Target, glycine cleavage system H protein from Chlorobium chlorochromatii: MTIPEDLRYTKDHEWMKLLDDGTALVGITDFAQSELGDIVFVELKADGTTLKTHESFGTVEAVKTVADLFAPVAGEIVASNPELASAEVVNQDPYNAWLIKMKVANPAEVEALLDAAAYRQLIGE

Starting nanobody (VHH): QVQLVESGGALVQPGGSLRLSCAASGFIFIIRYMRWYRQAPGKEREWVAGIFTRSGHTSYEDSVEGRFTISRDDARNTVYLQMNSLKPEDTAVYYCAAIRALGFLDPDYYWGQGTQVTVSS

Modelled complex:
């Protein structure tokens, strides 16, 4: 199970990558996609949506189940990933198949998220 | 606090058609996803079709794709399963499920009582 060292993680199995311009990418982890199985659709809230911490920004539909996607930190959605037209990219390459880009309200909140070691401990590996 | 009532199950000949209904009541605004499942005697309950309540996106199990259509009527809070070109293998109790995704990998399911579909000469 791959857990990149340069990302931050949530208890809800999202990852976040803070970028140099103060925006961040958000996706789901390799563990999350493996537990969901084949993903058939990803529904995301619109660009311009303001999110509170842990507010749902979308929903993932898999053959076996459905799950909410939660904002790791407060901010605003500024883009969604056009590659998601092929939902299977989330299964194939979860750390490059980002779901949303968001403008982060408070960068210190990102630093409070789980690092790779803490996330590895959360999922029992 | 979500109640589901299925109806429309019947005995039908091979090649025939049926329309199942699933009427939802209660706190329906919390429901994100509606599914049909089926269970044949001696088999596990299996997924058939699903529809997102907000986007209307639909998905189907391979063996029913092209024959079955899931749809909804928002005004009546009802989801339908139109079943065409029915085969004896489609014989099962059909269940409607409403899904409230509260946490990752731990959704709440609400189930109806089921409606029997029998495809036989």
């Amino acid at each position: 199970m791959t857990i990149p060292e340069d990302l931050r993680y949530t208890k809800d199995h999202e990852w976040m990558k803070l970028l140099d311009d103060g925006t961040a990418l958000v996706g789901i982890t390799d563990f999350a996609q493996s537990e969901l199985g084949d993903i058939v659709f990803v529904e995301l809230k619109a660009d311009g949506t303001t999110l509170k911490t842990h507010e749902s920004f979308g929903t993932v539909e898999a053959v076996k189940t459905v799950a909410d996607l939660f904002a790791p930190v407060a901010g605003e959605i500024v883009a969604s990933n056009p590659e998601l037209a092929s939902a299977e990219v989330v299964n194939q390459d979860p750390y490059n198949a980002w779901l949303i880009k968001m403008k982060v309200a408070n960068p210190a909140e990102v630093e409070a998220l789980l690092d790779a070691a803490a996330y590895r401990q959360l999922i029992g590996e | 606090q979500v109640q589901l009532v299925e109806s429309g199950g019947a005995l039908v000949q091979p090649g025939g058609s049926l329309r199942l209904s699933c009427a939802a009541s209660g706190f329906i605004f919390i429901i994100r996803y509606m599914r049909w499942y089926r269970q044949a005697p001696g088999k596990e309950r299996e997924w058939v079709a699903g529809i997102f309540t907000r986007s209307g996106h639909t998905s189907y199990e391979d063996s029913v794709e092209g024959r079955f259509t899931i749809s909804r009527d928002d005004a009546r809070n009802t989801v339908y399963l139109q079943m065409n070109s029915l085969k004896p293998e489609d014989t099962a109790v059909y269940y409607c499920a409403a899904i409230r995704a509260l946490g990752f990998l731990d959704p709440d399911y609400y189930w109806g009582q089921g409606t029997q579909v029998t495809v036989s000469s």

The target site lies mostly on strands, which mix hydrophobic residues (Val40, Phe41, Val66, Ala67) with acidic ones (Glu43, Glu61, Asp68). The Val63 to Thr65 loop and a helix bearing Glu35 and Leu36 also contribute. All structures and binding effects here are computed predictions rather than measurements. Numbering is sequential along each chain, not an antibody scheme.

Each design modifies the best one so far, the incumbent. At first that is the starting nanobody, which cannot be placed on the target with confidence.

Phe52Arg in CDR2 decreases predicted affinity. It trades an aromatic ring for a flexible, charged side chain, but neither version docks reliably, so no contacts explain the loss.

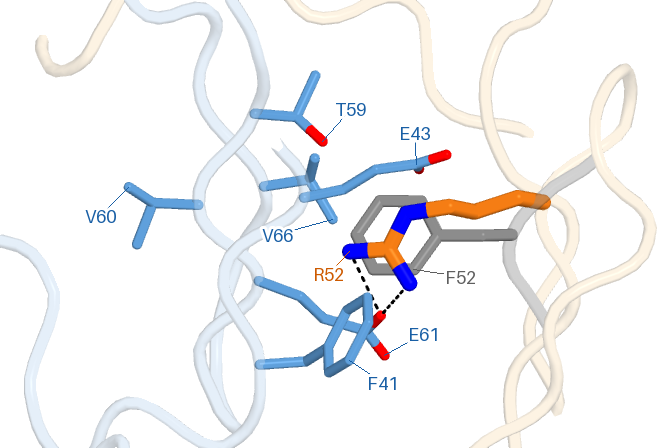
Phe52Arg near target Phe41, Glu43, Thr59 and Glu61, with the old side chain gray, the new one orange and target residues blue. Only one of the repeated predictions is pictured each time, with dashes for its possible hydrogen bonds; only those that persist from model to model count as bonds in the text.

With His57Met, also in CDR2, predicted affinity decreases. Replacing the polar ring with a hydrophobic chain leaves the binding mode unresolved.

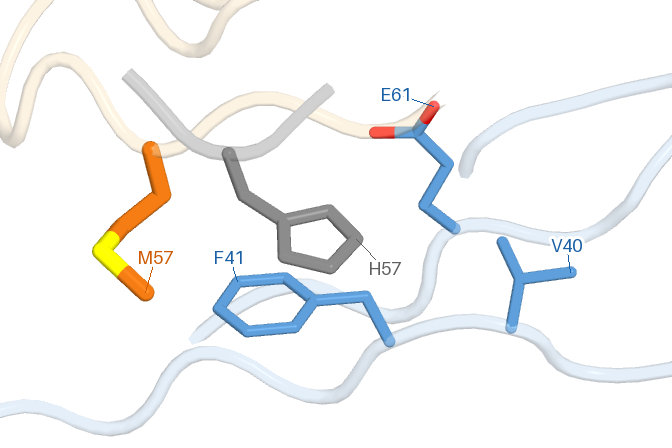
His57Met beside target Val40, Phe41 and Glu61.

Tyr33Arg in CDR1 brings a decrease in predicted affinity. A positive charge might seem suited to this acidic site, yet no dependable pose emerges.

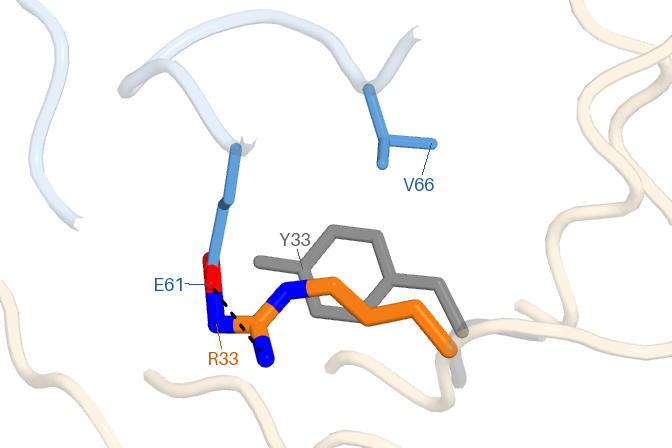
Tyr33Arg with target Glu61 and Val66.

Ala101Met in CDR3 increases predicted affinity, and this design becomes the incumbent. The nanobody now has a well-defined pose, with Met101 lying against target Val66, Ala67 and Asp68. In this background, the longer nonpolar side chain plausibly helps anchor CDR3 on that strand.

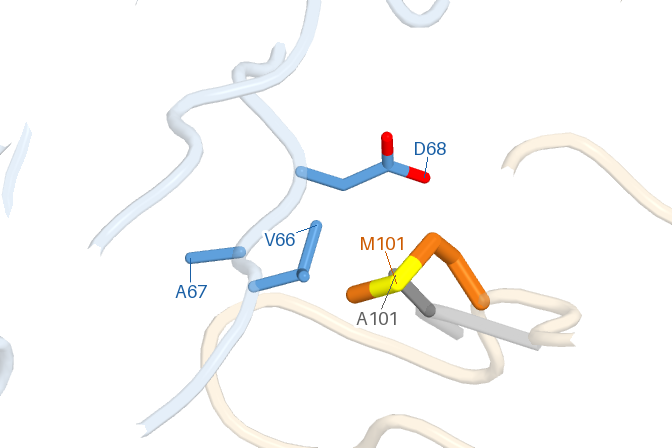
Ala101Met alongside target Val66, Ala67 and Asp68.

Combining His57Arg with Met101Leu decreases predicted affinity sharply. In the incumbent, His57 rests against target Phe41 and Met101 covers Val66 to Asp68, whereas the variant has no reliable placement. Arginine may fit poorly beside Phe41, or branched leucine may fit less well than methionine, but the pair cannot separate these possibilities.

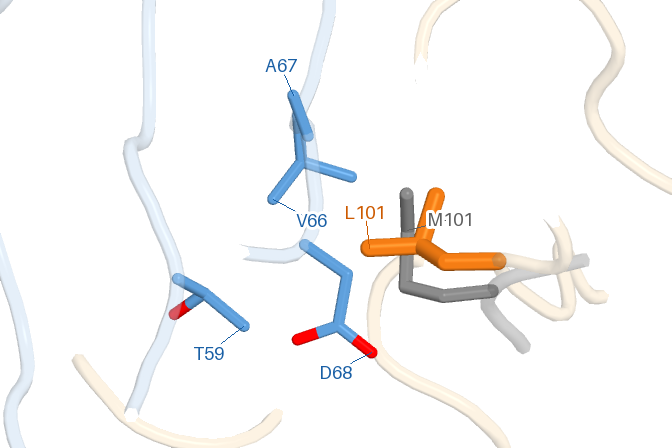
Met101Leu near target Thr59, Val66, Ala67 and Asp68.

Arg32Gln in CDR1 leaves predicted affinity essentially unchanged. Arg32 makes a hydrogen bond to target Thr59 and a salt bridge to Asp68, while glutamine only grazes Asp68. Those polar bonds apparently bring little net benefit, perhaps because desolvating and immobilizing arginine offsets them. The incumbent keeps Arg32.

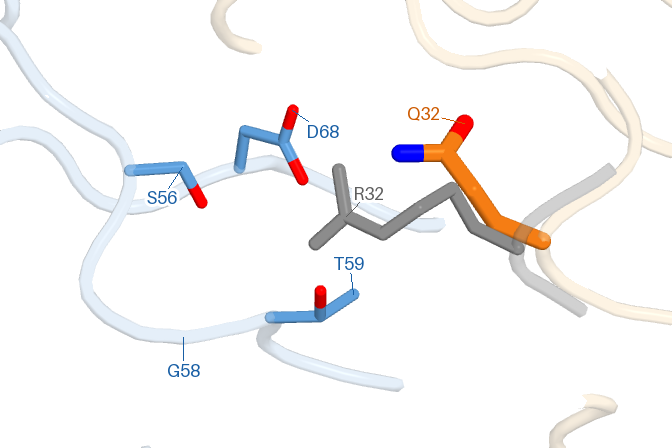
Arg32Gln among target Ser56, Gly58, Thr59 and Asp68.

Gly50Tyr together with Phe52Arg, both in CDR2, causes a large decrease in predicted affinity. Gly50 just brushes target Glu61, and Phe52 lies across Phe41, Glu43, Thr59 and Glu61. The variant no longer settles into a clear pose. Tyrosine may be too bulky for a glycine's place, and losing the Phe52 ring may also hurt, but their shares are unknown.

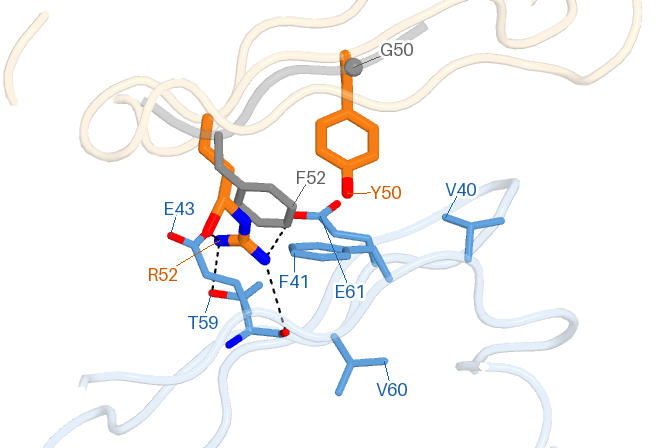
Gly50Tyr and Phe52Arg facing target Val40, Phe41, Glu43, Thr59 and Glu61.

After Arg35Asn in CDR1, predicted affinity decreases. The binder's Arg35 forms a salt bridge with target Glu61 and hydrogen bonds to the backbone of Ala62 and Val63. Short, neutral asparagine cannot supply the charge and probably lacks the reach, and the pose becomes uncertain.

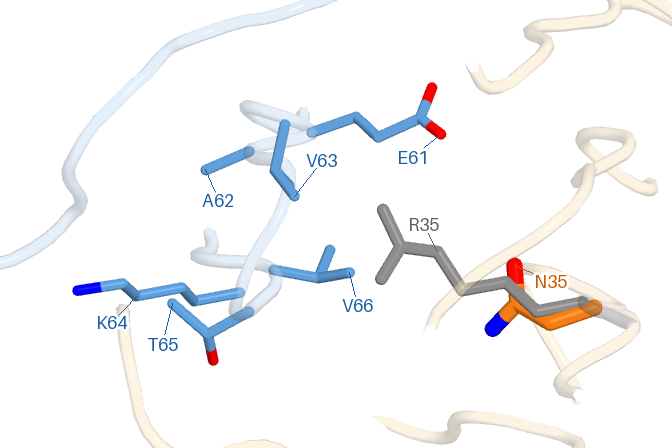
Arg35Asn overlaid on the incumbent's pose, with target Glu61 through Val66.

Tyr33Ile gives a large increase in predicted affinity and joins Met101 in the incumbent. Tyrosine hydrogen bonds to target Glu61 and contacts both Glu61 and Val66. Isoleucine keeps only the Val66 contact, while the binder's Arg35 now also packs against Glu61. A reasonable inference is that isoleucine suits hydrophobic Val66 and, being smaller than tyrosine, leaves Arg35 more room beside its acidic partner.

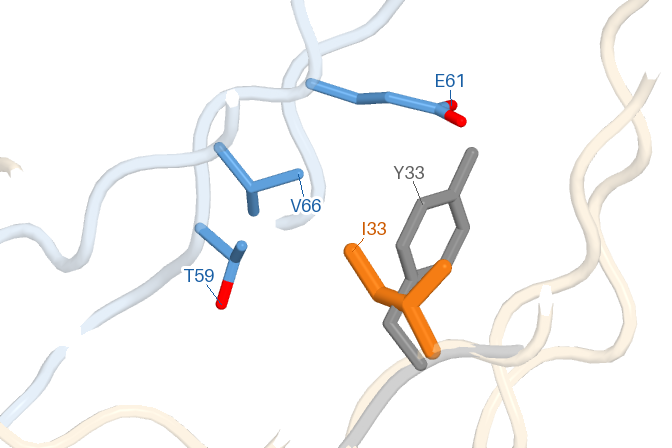
Tyr33Ile next to target Thr59, Glu61 and Val66.

When Phe52Ser is paired with His57Arg, predicted affinity decreases steeply. Both original rings touch target Phe41, and without them the nanobody cannot be placed reliably. This suggests that CDR2 relies on ring packing here, although neither substitution can be blamed alone.

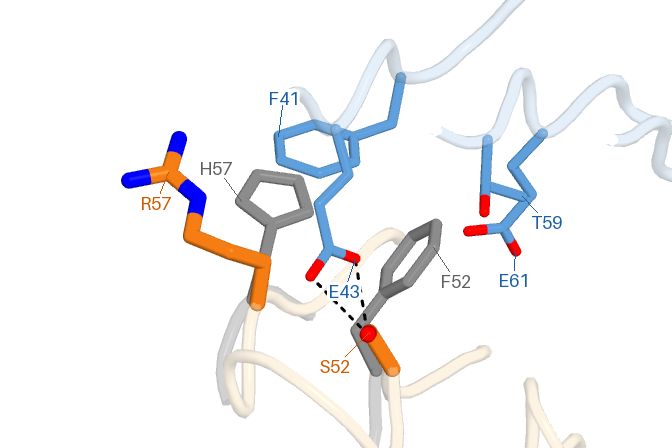
Phe52Ser and His57Arg with target Phe41, Glu43, Thr59 and Glu61.

Arg32Gln plus Met101Ala increases predicted affinity, and both enter the incumbent alongside Ile33. Glutamine gives up the bonds to target Thr59 and Asp68 and only skims Thr59. Alanine, the starting residue, keeps methionine's contacts with Ala67 and Asp68 but not Val66. Elsewhere, the binder's Ile33 reaches target Glu61, and its Phe104 replaces Leu105 against target Leu36. Methionine helped earlier and glutamine alone was neutral, so background seems to matter: with Ile33 present, the smaller pair may let the loops settle differently.

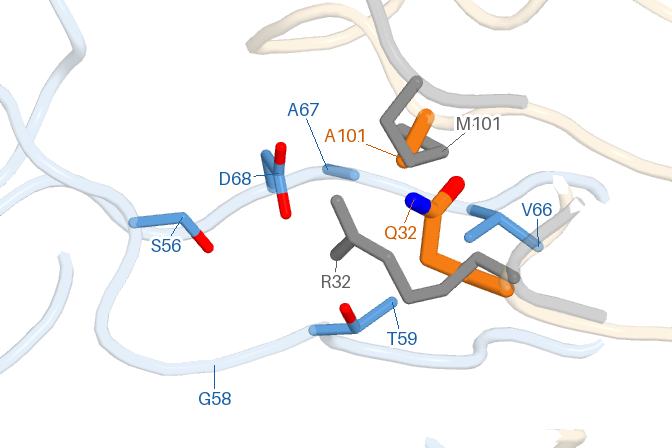
Arg32Gln and Met101Ala near target Thr59, Val66, Ala67 and Asp68.

Ala101Val decreases predicted affinity. Valine retains the contacts with target Ala67 and Asp68 and adds Val66, which the binder's Pro107 now also meets. However, the binder's Ile99 loses Val66 and its Ile33 loses Glu61. The branched side chain seems to gain its contact at its neighbors' expense.

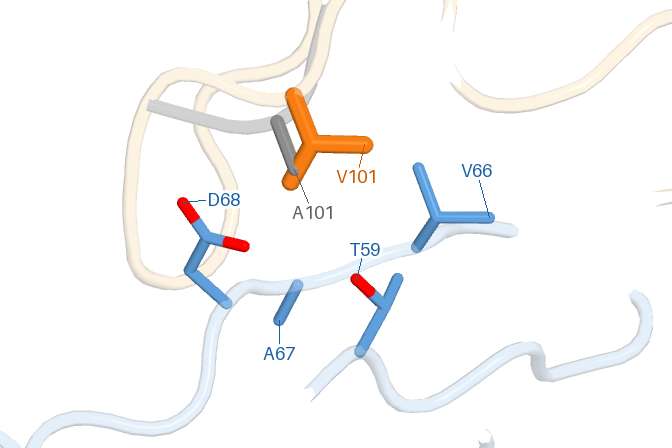
Ala101Val beside target Thr59, Val66, Ala67 and Asp68.

With Phe52Arg made in the current incumbent, predicted affinity decreases greatly. Arginine still lies against target Phe41 and Glu43, and it forms salt bridges to Glu43 and Glu61 and a hydrogen bond to Thr59. The binder also gains contacts through Leu105 and Tyr109. Against that, the ring's packing over Thr59 and Glu61 disappears, as do a hydrogen bond from the binder's Ser55 backbone to Glu43, one from its Ser59 to Glu61, and Ala101's contact with Asp68. The new charge pairs probably cannot repay these losses and the cost of desolvation.

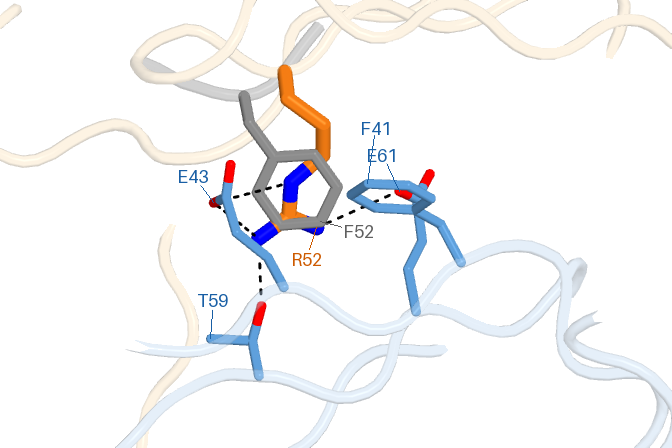
Phe52Arg among target Phe41, Glu43, Thr59 and Glu61.

Ile33Val combined with Ser59Pro produces a large decrease in predicted affinity. In the incumbent, Ile33 contacts target Glu61 and Val66, and Ser59 in CDR2 hydrogen bonds to Glu61. The variant has no trustworthy pose. Valine has less reach, while proline removes the hydroxyl and constrains the backbone, so either or both could be responsible.

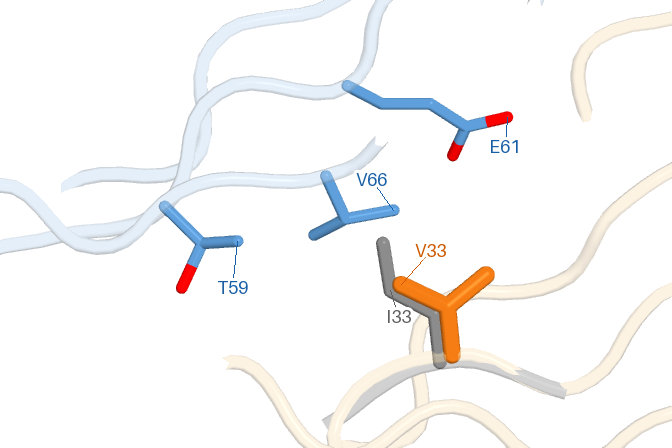
Ile33Val with target Thr59, Glu61 and Val66.

Pro107Leu in CDR3 decreases predicted affinity sharply. Proline makes only glancing contact with target Thr65 and Val66, whereas leucine sits against Val66 and the binder's Leu105 gains Thr65. These added contacts do not explain the loss. Proline's rigidity may be what holds the loop in shape.

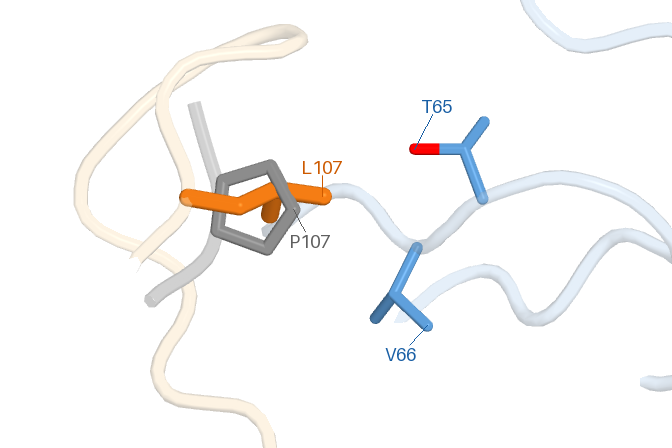
Pro107Leu alongside target Thr65 and Val66.

The best design overall differs from the start by Arg32Gln and Tyr33Ile, and has a confident pose and much higher predicted affinity: QVQLVESGGALVQPGGSLRLSCAASGFIFIIQIMRWYRQAPGKEREWVAGIFTRSGHTSYEDSVEGRFTISRDDARNTVYLQMNSLKPEDTAVYYCAAIRALGFLDPDYYWGQGTQVTVSS

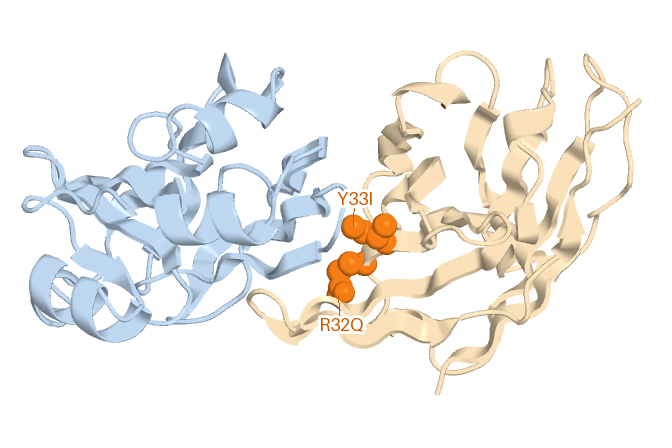
The final complex, with the target pale blue, the binder pale orange and the Arg32Gln and Tyr33Ile side chains as orange spheres.

The predictions favor a binder that covers this target's hydrophobic strand residues and meets its acids at specific places. Target Glu61 is served by the binder's Arg35, whose length and charge also let it bond to the adjoining backbone, and by the Ser59 hydroxyl. Target Glu43 pairs with the binder's Arg54 and Ser55. Rings at binder positions 52 and 57 are preferred against target Phe41, and isoleucine at 33 works beside Ile99 on target Val66. Framework Trp47 covers target Val40 and Val63, and the binder's Phe104 and Leu105 reach the helix, though none of these three was varied.

With Ile33 in place, the predictions favor glutamine at 32 together with alanine at 101, and proline retained at 107. They disfavor arginine at 33 or 52 despite the nearby acids, a short neutral residue at 35, and valine at 101 or leucine at 107 despite their extra contact with target Val66.